Researcher: The target is a HIT domain-containing protein from Candidatus Saccharibacteria: MDTRRPNGIGKKYEKYAKNKKHEGEDYNFYDRAMLDNSVIEKFEHFVLVENLFPYQIWDGFEAEKHLLLIPKRFTDTISNFSPAEREEYFEILSKYEAQGFSIYARAAQNVRKTVKHQHTHLIIPNYNRRVHLLFNVTNKILWWRNFSK

The starting binder is an antibody Fv, with heavy chain (HC) and light chain (LC) each numbered sequentially: VH: DVQLQESGPSLVKPSQTLSLTCSVTGDSITDYLWSWIRKFPGNRLEYMGYVSADRRYQYNPSLKSRISITRDTSKNQYYLDLNSVTTEDTATYYCANLALNYWGQGTLVTVSA VL: DIVLTQSPATLSVTPGNSVSLSCRASQSVGKRLHWYQQKSHESPRLLIKFVTQRLSGIPSRFSGSGSGTDFTLSINSVETEDFGMYFCQQSYTMLSTFGGGTKLEIK

The predicted pose of the binder on its target:
């Protein structure tokens, strides 16, 4: 169950990722970003893109912006970055953190990581739009409500 | 601004290789992926294939053994080679970026004896 | 391959009237469906990306709708500069496909 993408968006993303596996083509997340024309900014070793399937909720608020930072070279973990890639990665992260973005990257072993190509989420919530999620003790029902505006 | 311009012969004989060049100005081709598209005389568009930044490529299966798309970063150009052409390959050929939001002007290539 | 079927093949319209152009996909393409205009002797021009997103400089009389397999391009109050060919294109697969096109012509 994907509490970050309520309202069925998590199911749309899962269908999208599954269909990519069935196409039989080598998947490269950088190439997909270029095809989607979603690139906001290019760096020497990375590209910054808008997330086609953004989270709607982050840290109990509606998400306002959701970007992905993607290395141009295929790699699955941060530990495989070259020294030059690590230096640029830190510089980019610092630039966007200063603008209010929170930083999140799934470990390669995370079962919810559907794209093996390393990518880093940069997210700004809308702090004026609080969201509450309700669960029952049997873990069956998700219910949420947007408050504000 | 990125601009693309096709060049090459306007007439090719059957069984020969059709070779086209796309010259790119306004940016380096190493930062993008590049496509070839053709439009037949009935207004049917066909996506032919692309080449990626690290020389990966994908070709339309209908053309697979006949097509080659290559790049020369020192000249800021990329190329189409289509082997063993027939009159059915008569079309207007376009170069474009992968997302198909930048297009060349197109060049008409006629295949006839 | 994902086949895109456009209808009608030809649409005759008097300027000032509104029209809708259809694109149907042989399988779901989600929202990865785009619309192009091509006038005589010109290259295709991207009008709308991802079903609904007009590119900068495209008049507001153009709009798109749909999802999955059924998509529509609408033109409110057609103007004389709108005549030409319209193509849909899917980018769900890395090797894109195009619809057969709709010719919009003056009645």
């Amino acid at each position: 169950m994907d509490t970050r993408r309520p309202n069925g968006i998590g199911k749309k993303y899962e269908k999208y990722a599954k269909n990519k596996k069935h196409e039989g083509e080598d998947y490269n997340f950088y190439d997909r970003a270029m095809l989607d024309n979603s690139v906001i900014e290019k760096f020497e070793h990375f590209v910054l893109v808008e997330n086609l399937f953004p989270y709607q909720i982050w840290d109990g608020f509606e998400a306002e912006k959701h970007l992905l930072l993607i290395p141009k070279r295929f790699t699955d973990t941060i530990s495989n970055f070259s020294p030059a890639e690590r230096e640029e990665y830190f510089e980019i992260l610092s630039k966007y953190e200063a603008q209010g973005f929170s930083i999140y990257a799934r470990a390669a072993q995370n079962v919810r990581k559907t794209v093996k190509h390393q990518h880093t989420h940069l997210i700004i919530p809308n702090y004026n739009r609080r969201v509450h999620l309700l669960f029952n003790v049997t873990n069956k029902i998700l219910w949420w409500r947007n408050f504000s505006k | 601004d990125v601009q693309l311009q096709e060049s090459g012969p306007s007439l090719v004989k059957p069984s020969q290789t059709l070779s086209l060049t796309c010259s790119v100005t306004g940016d380096s081709i190493t930062d993008y992926l590049w496509s070839w598209i053709r439009k037949f005389p009935g207004n049917r568009l066909e996506y032919m294939g692309y080449v990626s930044a690290d020389r990966r490529y994908q070709y339309n299966p209908s053309l697979k053994s006949r097509i080659s798309i290559t790049r020369d970063t020192s000249k800021n150009q990329y190329y189409l080679d289509l082997n063993s052409v027939t009159t059915e390959d008569t079309a207007t050929y376009y170069c474009a970026n992968l997302a198909l939001n930048y297009w060349g002007q197109g060049t008409l290539v006629t295949v006839s004896a | 391959d994902i086949v895109l079927t456009q209808s009608p093949a030809t649409l005759s319209v008097t300027p000032g009237n509104s029209v809708s152009l259809s694109c149907r996909a042989s399988q779901s393409v989600g929202k990865r469906l785009h619309w192009y205009q091509q006038k005589s002797h010109e290259s295709p021009r991207l009008l709308i990306k991802f079903v609904t997103q007009r590119l900068s400089g495209i008049p507001s009389r153009f709009s798109g709708s749909g999802s999955g397999t059924d998509f529509t391009l609408s033109i409110n109050s057609v103007e004389t500069e709108d005549f030409g060919m319209y193509f849909c294109q899917q980018s769900y697969t890395m090797l894109s496909t195009f619809g057969g096109g709709t010719k919009l012509e003056i009645k």

What is the site like?

Modeller: It is largely helical. Target Met34 and Leu35 offer a hydrophobic patch among the charged Asp31, Arg32 and Asp36, and both antibody chains reach it. All structures and outcomes here are model predictions, so experiments might show something different.

Researcher: With the starting design as the reference, what does LC p.Ser96Lys do?

Modeller: Predicted binding is essentially unchanged. This CDR-L3 serine has no lasting contact, whereas lysine lies against target Leu35. LC Ser91 loses its hold on that leucine, so one contact may simply replace another.

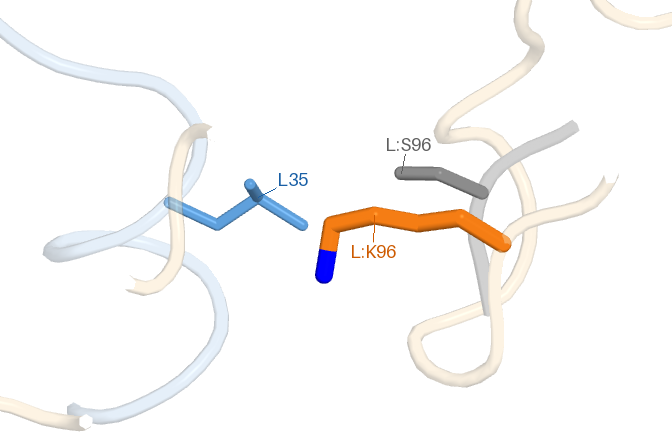
LC p.Ser96Lys beside target Leu35, with the old side chain gray, the new one orange and the target blue. Throughout, dashed lines are the polar contacts of just the one model drawn; the description keeps to bonds found in a majority of the models.

Researcher: And HC p.Ser52Arg, in CDR-H2?

Modeller: It is computed to be neutral. Serine only grazes target Asp31, while arginine forms a salt bridge with it and contacts target Asn28. Losses in CDR-H1, including the bridge from HC Asp31 to target Lys72, may offset that gain.

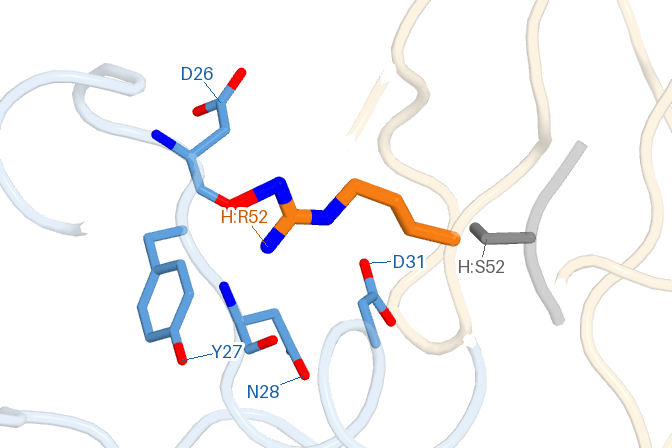
HC p.Ser52Arg with target Asn28 and Asp31.

Researcher: What about HC p.Ser52Arg + HC p.Arg56Val + HC p.Asn101Phe + LC p.Leu95Pro?

Modeller: The set underperforms in silico. The salt bridge to target Asp31 passes from HC position 56 to 52, and the other two positions stay off the target. HC Leu98 and LC Ser91 both lose target Leu35, a plausible cost even though HC Leu33 now reaches it.

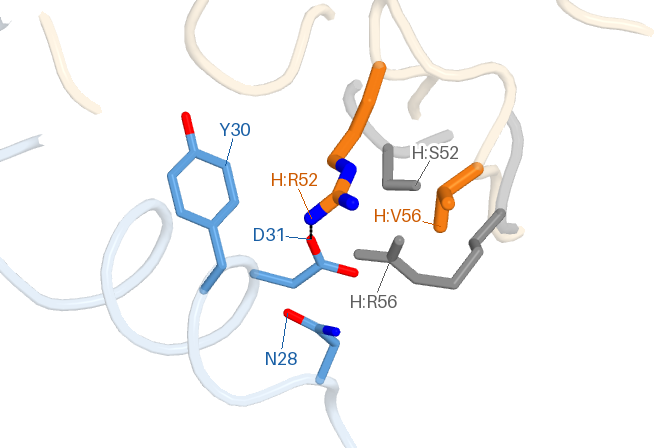
HC p.Ser52Arg + HC p.Arg56Val with target Asn28, Tyr30 and Asp31.

Researcher: How does HC p.Leu33Asp + LC p.Arg32Ser + LC p.Ser91Val fare?

Modeller: Predicted binding is much weaker, with no reliable placement of the antibody. HC Leu33 normally rests on target Asp31 and Met34, where an aspartate could be repelled. LC Arg32 supplies a salt bridge to target Asp36 that serine cannot make. Either change could contribute.

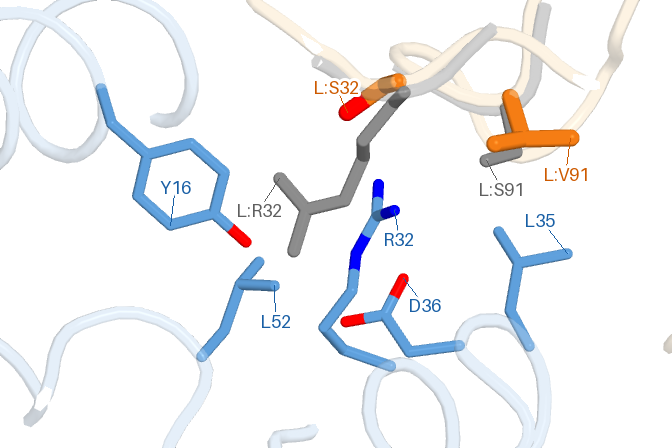
LC p.Arg32Ser + LC p.Ser91Val overlaid on the reference pose, near target Tyr16, Leu35 and Asp36.

Researcher: And LC p.Arg32Thr + LC p.Phe50Leu + LC p.Ser91Met?

Modeller: This is computed to be unfavorable, and its geometry is uncertain. The original residues cover target Tyr16, Arg32, Leu35, Asp36 and Leu52. Removing a positive charge and an aromatic ring while enlarging the serine may spoil that fit.

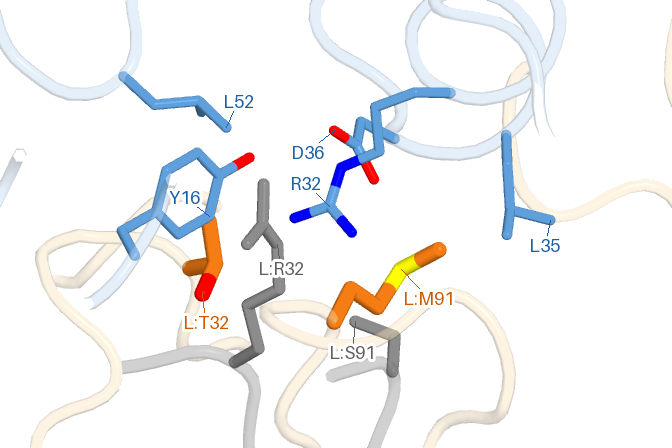
LC p.Arg32Thr + LC p.Ser91Met with target Tyr16, Leu35 and Asp36.

Researcher: What does HC p.Arg56Met do alone?

Modeller: It is predicted to be harmless. Methionine gives up arginine's salt bridge to target Asp31 and its contact with target Asn28. HC Ser52 gains a hydrogen bond to that aspartate, which perhaps compensates.

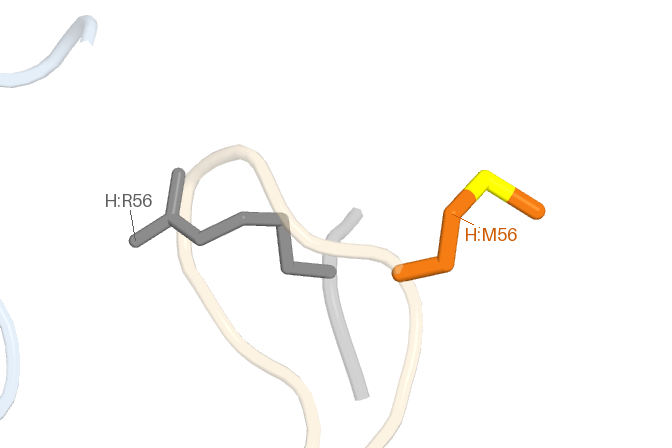
HC p.Arg56Met, with the reference binder overlaid on the variant's pose.

Researcher: And LC p.Ser96Tyr?

Modeller: It underperforms the reference, still the starting design, in silico. Like lysine earlier, tyrosine takes over target Leu35 from LC Ser91, so that exchange alone cannot explain the drop. The rigid ring may be harder to accommodate.

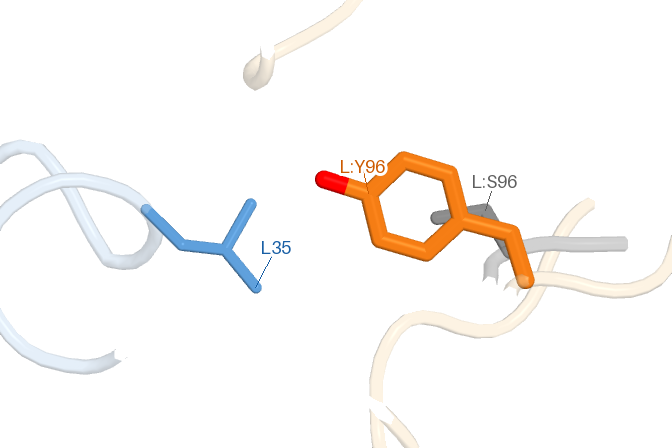
LC p.Ser96Tyr beside target Leu35.

Researcher: What comes of HC p.Ala53Ser + HC p.Leu98Ile + LC p.Thr93Arg?

Modeller: Predicted binding is stronger, and this becomes the reference. In CDR-H3, leucine contacts target Leu35, while isoleucine, branched nearer the backbone, covers target Met34 too. HC Ser53 and LC Arg93 only brush the target, and some CDR-H1 contacts disappear. Better hydrophobic coverage may be responsible, but no mutation is isolated.

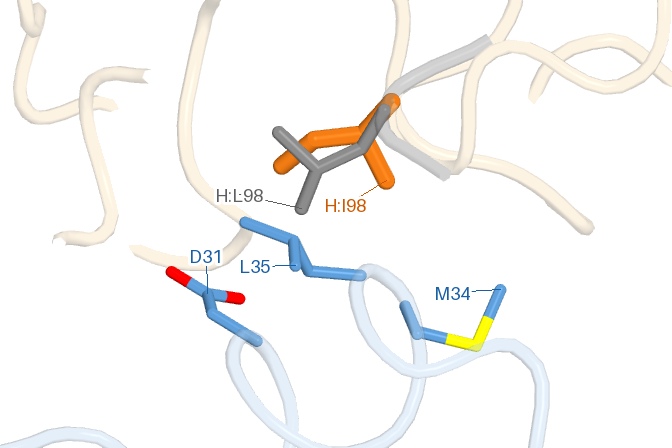
HC p.Leu98Ile with target Asp31, Met34 and Leu35.

Researcher: How about HC p.Tyr32Val + HC p.Leu33Phe + LC p.Arg32Asn + LC p.Ser91Pro?

Modeller: That is predicted to be very harmful, and no dependable binding geometry emerges. Asparagine cannot keep the salt bridge to target Asp36, and proline may distort the backbone that hydrogen-bonds to target Arg32. The HC mutations could also contribute.

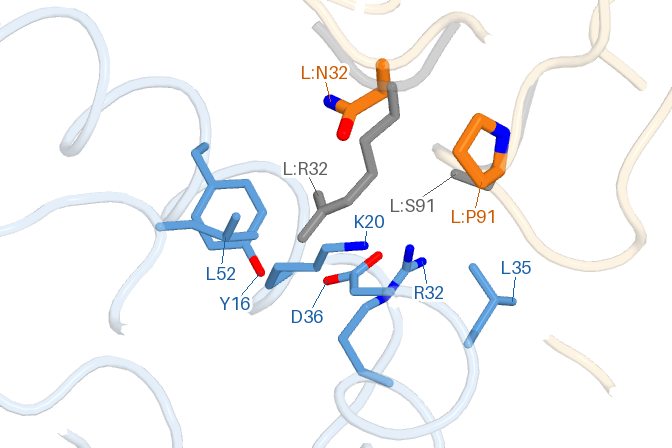
LC p.Arg32Asn + LC p.Ser91Pro overlaid on the reference pose, near target Arg32, Leu35 and Asp36.

Researcher: And HC p.Leu33His?

Modeller: It outperforms the reference in silico and is carried forward. This CDR-H1 histidine keeps leucine's contacts with target Asp31 and Met34, reaches target Tyr30, and hydrogen-bonds to the aspartate. A polar ring seems to suit this border between charged and oily surface. Hydrogen bonds also form from HC Ser53 to target Tyr30 and from LC Arg32 to target Tyr16.

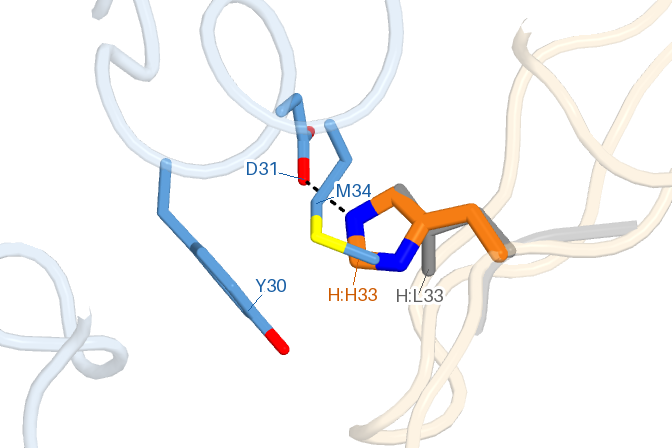
HC p.Leu33His with target Tyr30, Asp31 and Met34.

Researcher: What does HC p.Gln58Leu change?

Modeller: Nothing appreciable in predicted binding, so the reference stays. Neither side chain engages the target from this CDR-H2 position.

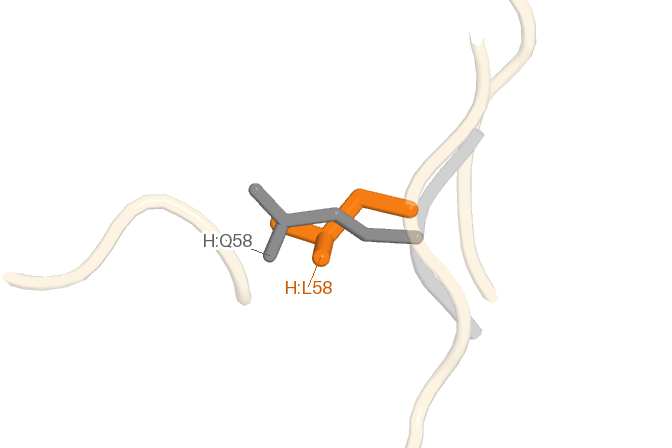
HC p.Gln58Leu, with no target residue close enough to draw.

Researcher: And HC p.Ser52Ala + LC p.Ser91Thr + LC p.Tyr92Val?

Modeller: The set comes out level in silico and is not kept. Both LC positions retain their backbone hydrogen bonds to target Arg32, and threonine still meets target Leu35. Valine loses tyrosine's contacts with target Asn19, while alanine, like serine, just skims target Asp31.

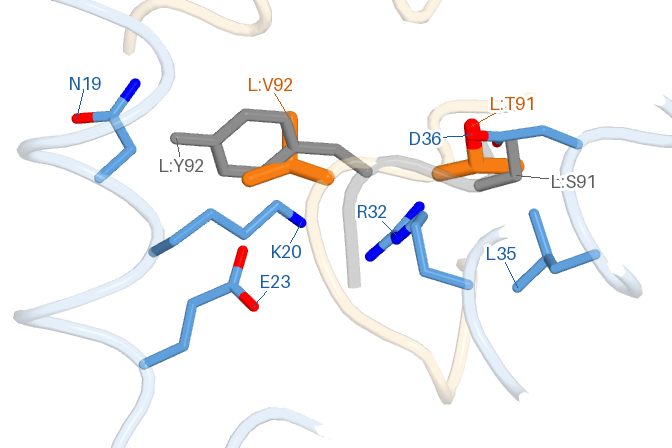
LC p.Ser91Thr + LC p.Tyr92Val with target Asn19, Arg32 and Leu35.

Researcher: How does HC p.Ser53Lys do?

Modeller: Predicted binding is weaker. Serine hydrogen-bonds to target Tyr30, whereas the longer lysine finds no stable partner. That loss apparently outweighs gains elsewhere, including a restored bridge from HC Asp31 to target Lys72.

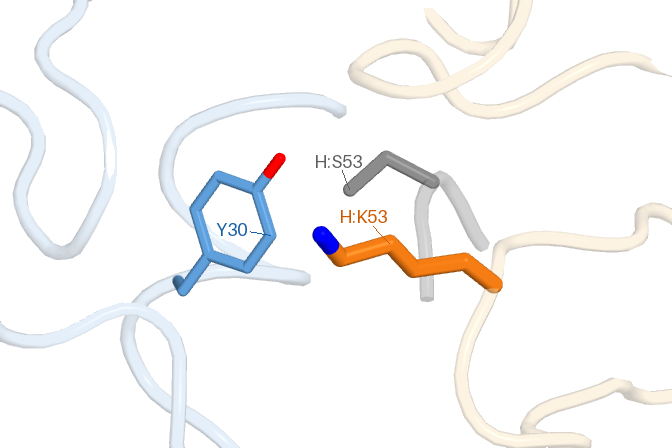
HC p.Ser53Lys beside target Tyr30.

Researcher: What about HC p.Tyr32Arg + HC p.Tyr50Arg + HC p.Arg56Lys + LC p.Arg32Tyr?

Modeller: It is computed to be strongly unfavorable, with new contacts too uncertain to describe. In the reference, HC Tyr50 and HC Arg56 bond to target Asp31, and LC Arg32 pairs with target Asp36. Disturbing the partners of both acids may be too much.

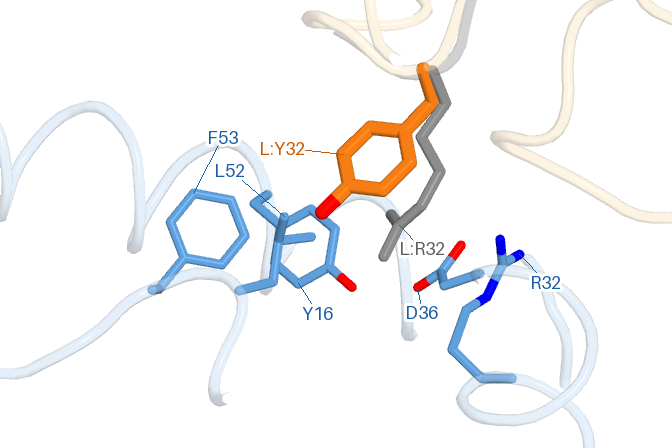
LC p.Arg32Tyr overlaid on the reference pose, near target Tyr16, Arg32 and Asp36.

Researcher: And HC p.Arg56Tyr + LC p.Phe50Arg + LC p.Ser91Met?

Modeller: This underperforms badly in silico and cannot be placed with confidence. It removes a salt bridge to target Asp31 and the ring against target Asp36, and may crowd target Leu35. Since losing HC Arg56 is tolerated in an earlier round, the LC mutations are the likelier cause.

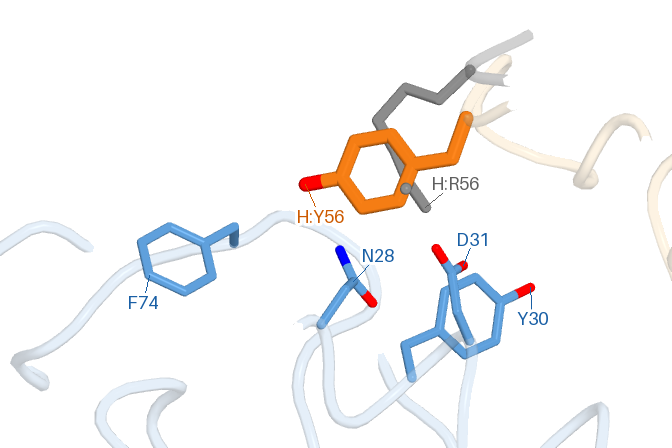
HC p.Arg56Tyr overlaid on the reference pose, near target Asn28, Tyr30 and Asp31.

Researcher: How about HC p.Arg55Gly + LC p.Ser28Leu + LC p.Ser91Thr + LC p.Tyr92Val?

Modeller: Together they are predicted to be helpful, and all four enter the reference. Threonine preserves serine's contacts, and valine rests against target Asn19 without tyrosine's hydrogen bond to it. LC Leu28 newly grazes that asparagine, and HC position 55 stays off the target. The contacts do not clearly explain the gain, especially as the same CDR-L3 pair appears in a neutral round.

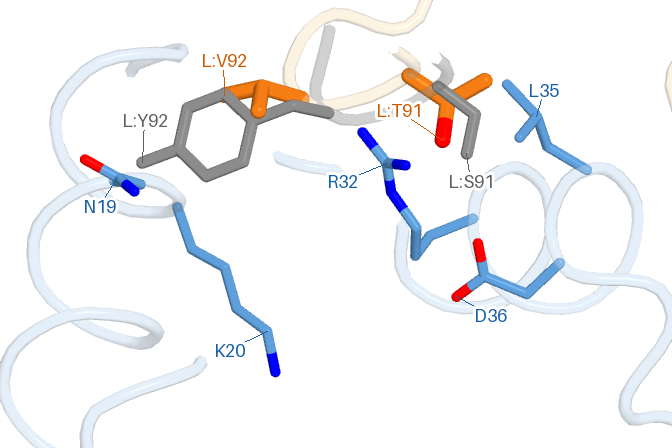
LC p.Ser91Thr + LC p.Tyr92Val with target Asn19, Arg32 and Leu35.

Researcher: And HC p.Tyr57Thr + HC p.Ile98Leu + LC p.Thr52Ser + LC p.Thr91Ser?

Modeller: Predicted binding weakens. Serine at LC position 91 loses threonine's contact with target Leu35, and HC Ala99 leaves target Asn37, either of which may matter. Leucine at HC position 98 still covers target Met34 and Leu35, so that reach is not unique to isoleucine. The other two positions make no lasting contact.

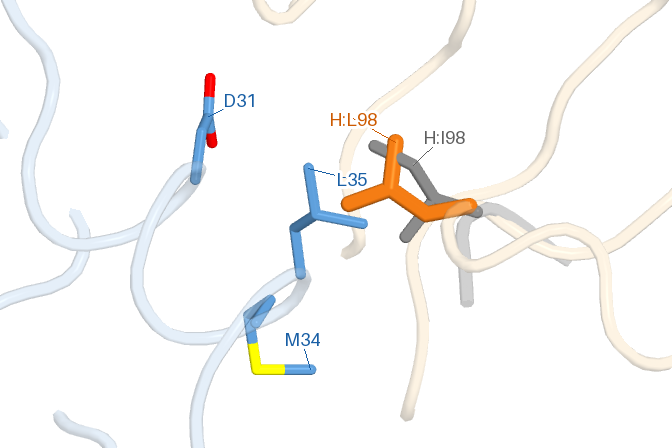
HC p.Ile98Leu with target Asp31, Met34 and Leu35.

Researcher: Which design is best overall?

Modeller: The reference from round sixteen, which far outperforms the start in silico and has a confidently predicted interface: VH: DVQLQESGPSLVKPSQTLSLTCSVTGDSITDYHWSWIRKFPGNRLEYMGYVSSDGRYQYNPSLKSRISITRDTSKNQYYLDLNSVTTEDTATYYCANIALNYWGQGTLVTVSA VL: DIVLTQSPATLSVTPGNSVSLSCRASQLVGKRLHWYQQKSHESPRLLIKFVTQRLSGIPSRFSGSGSGTDFTLSINSVETEDFGMYFCQQTVRMLSTFGGGTKLEIK

It carries HC p.Leu33His + HC p.Ala53Ser + HC p.Arg55Gly + HC p.Leu98Ile + LC p.Ser28Leu + LC p.Ser91Thr + LC p.Tyr92Val + LC p.Thr93Arg.

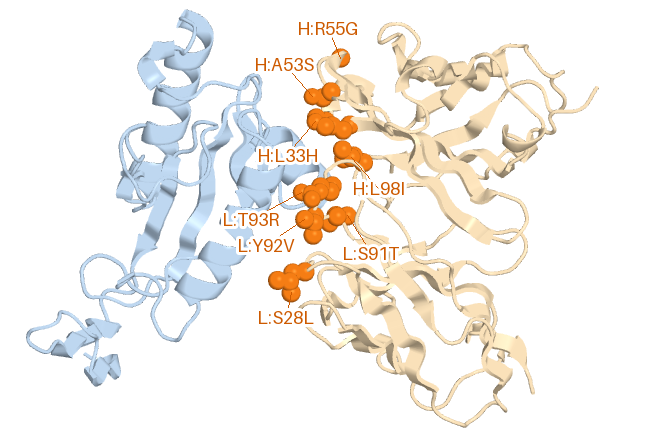
The final complex, with the target pale blue, the binder pale orange and side chains that differ from the start as orange spheres.

Researcher: What does this target want from a binder?

Modeller: The predictions favor nonpolar contact over target Met34 and Leu35, supplied by HC Ile98, LC Met94 and a compact LC Thr91. Around target Tyr30 and Asp31 they favor hydrogen-bonding side chains. HC His33 and HC Ser53 have the clearest support, joined by HC Tyr50 and the apparently replaceable HC Arg56.

On the other flank, they favor keeping LC Arg32 against target Tyr16 and Asp36, despite the like charge of target Arg32 nearby, with aromatic LC Phe50 alongside. The backbone at LC positions 91 and 92 holds target Arg32, and LC Arg93 hydrogen-bonds to target His22.

They disfavor lysine at HC position 53 and tyrosine at LC position 96. Every combination that replaces LC Arg32, or puts valine, methionine or proline at LC position 91, also underperforms in silico, although none of those mutations appears alone.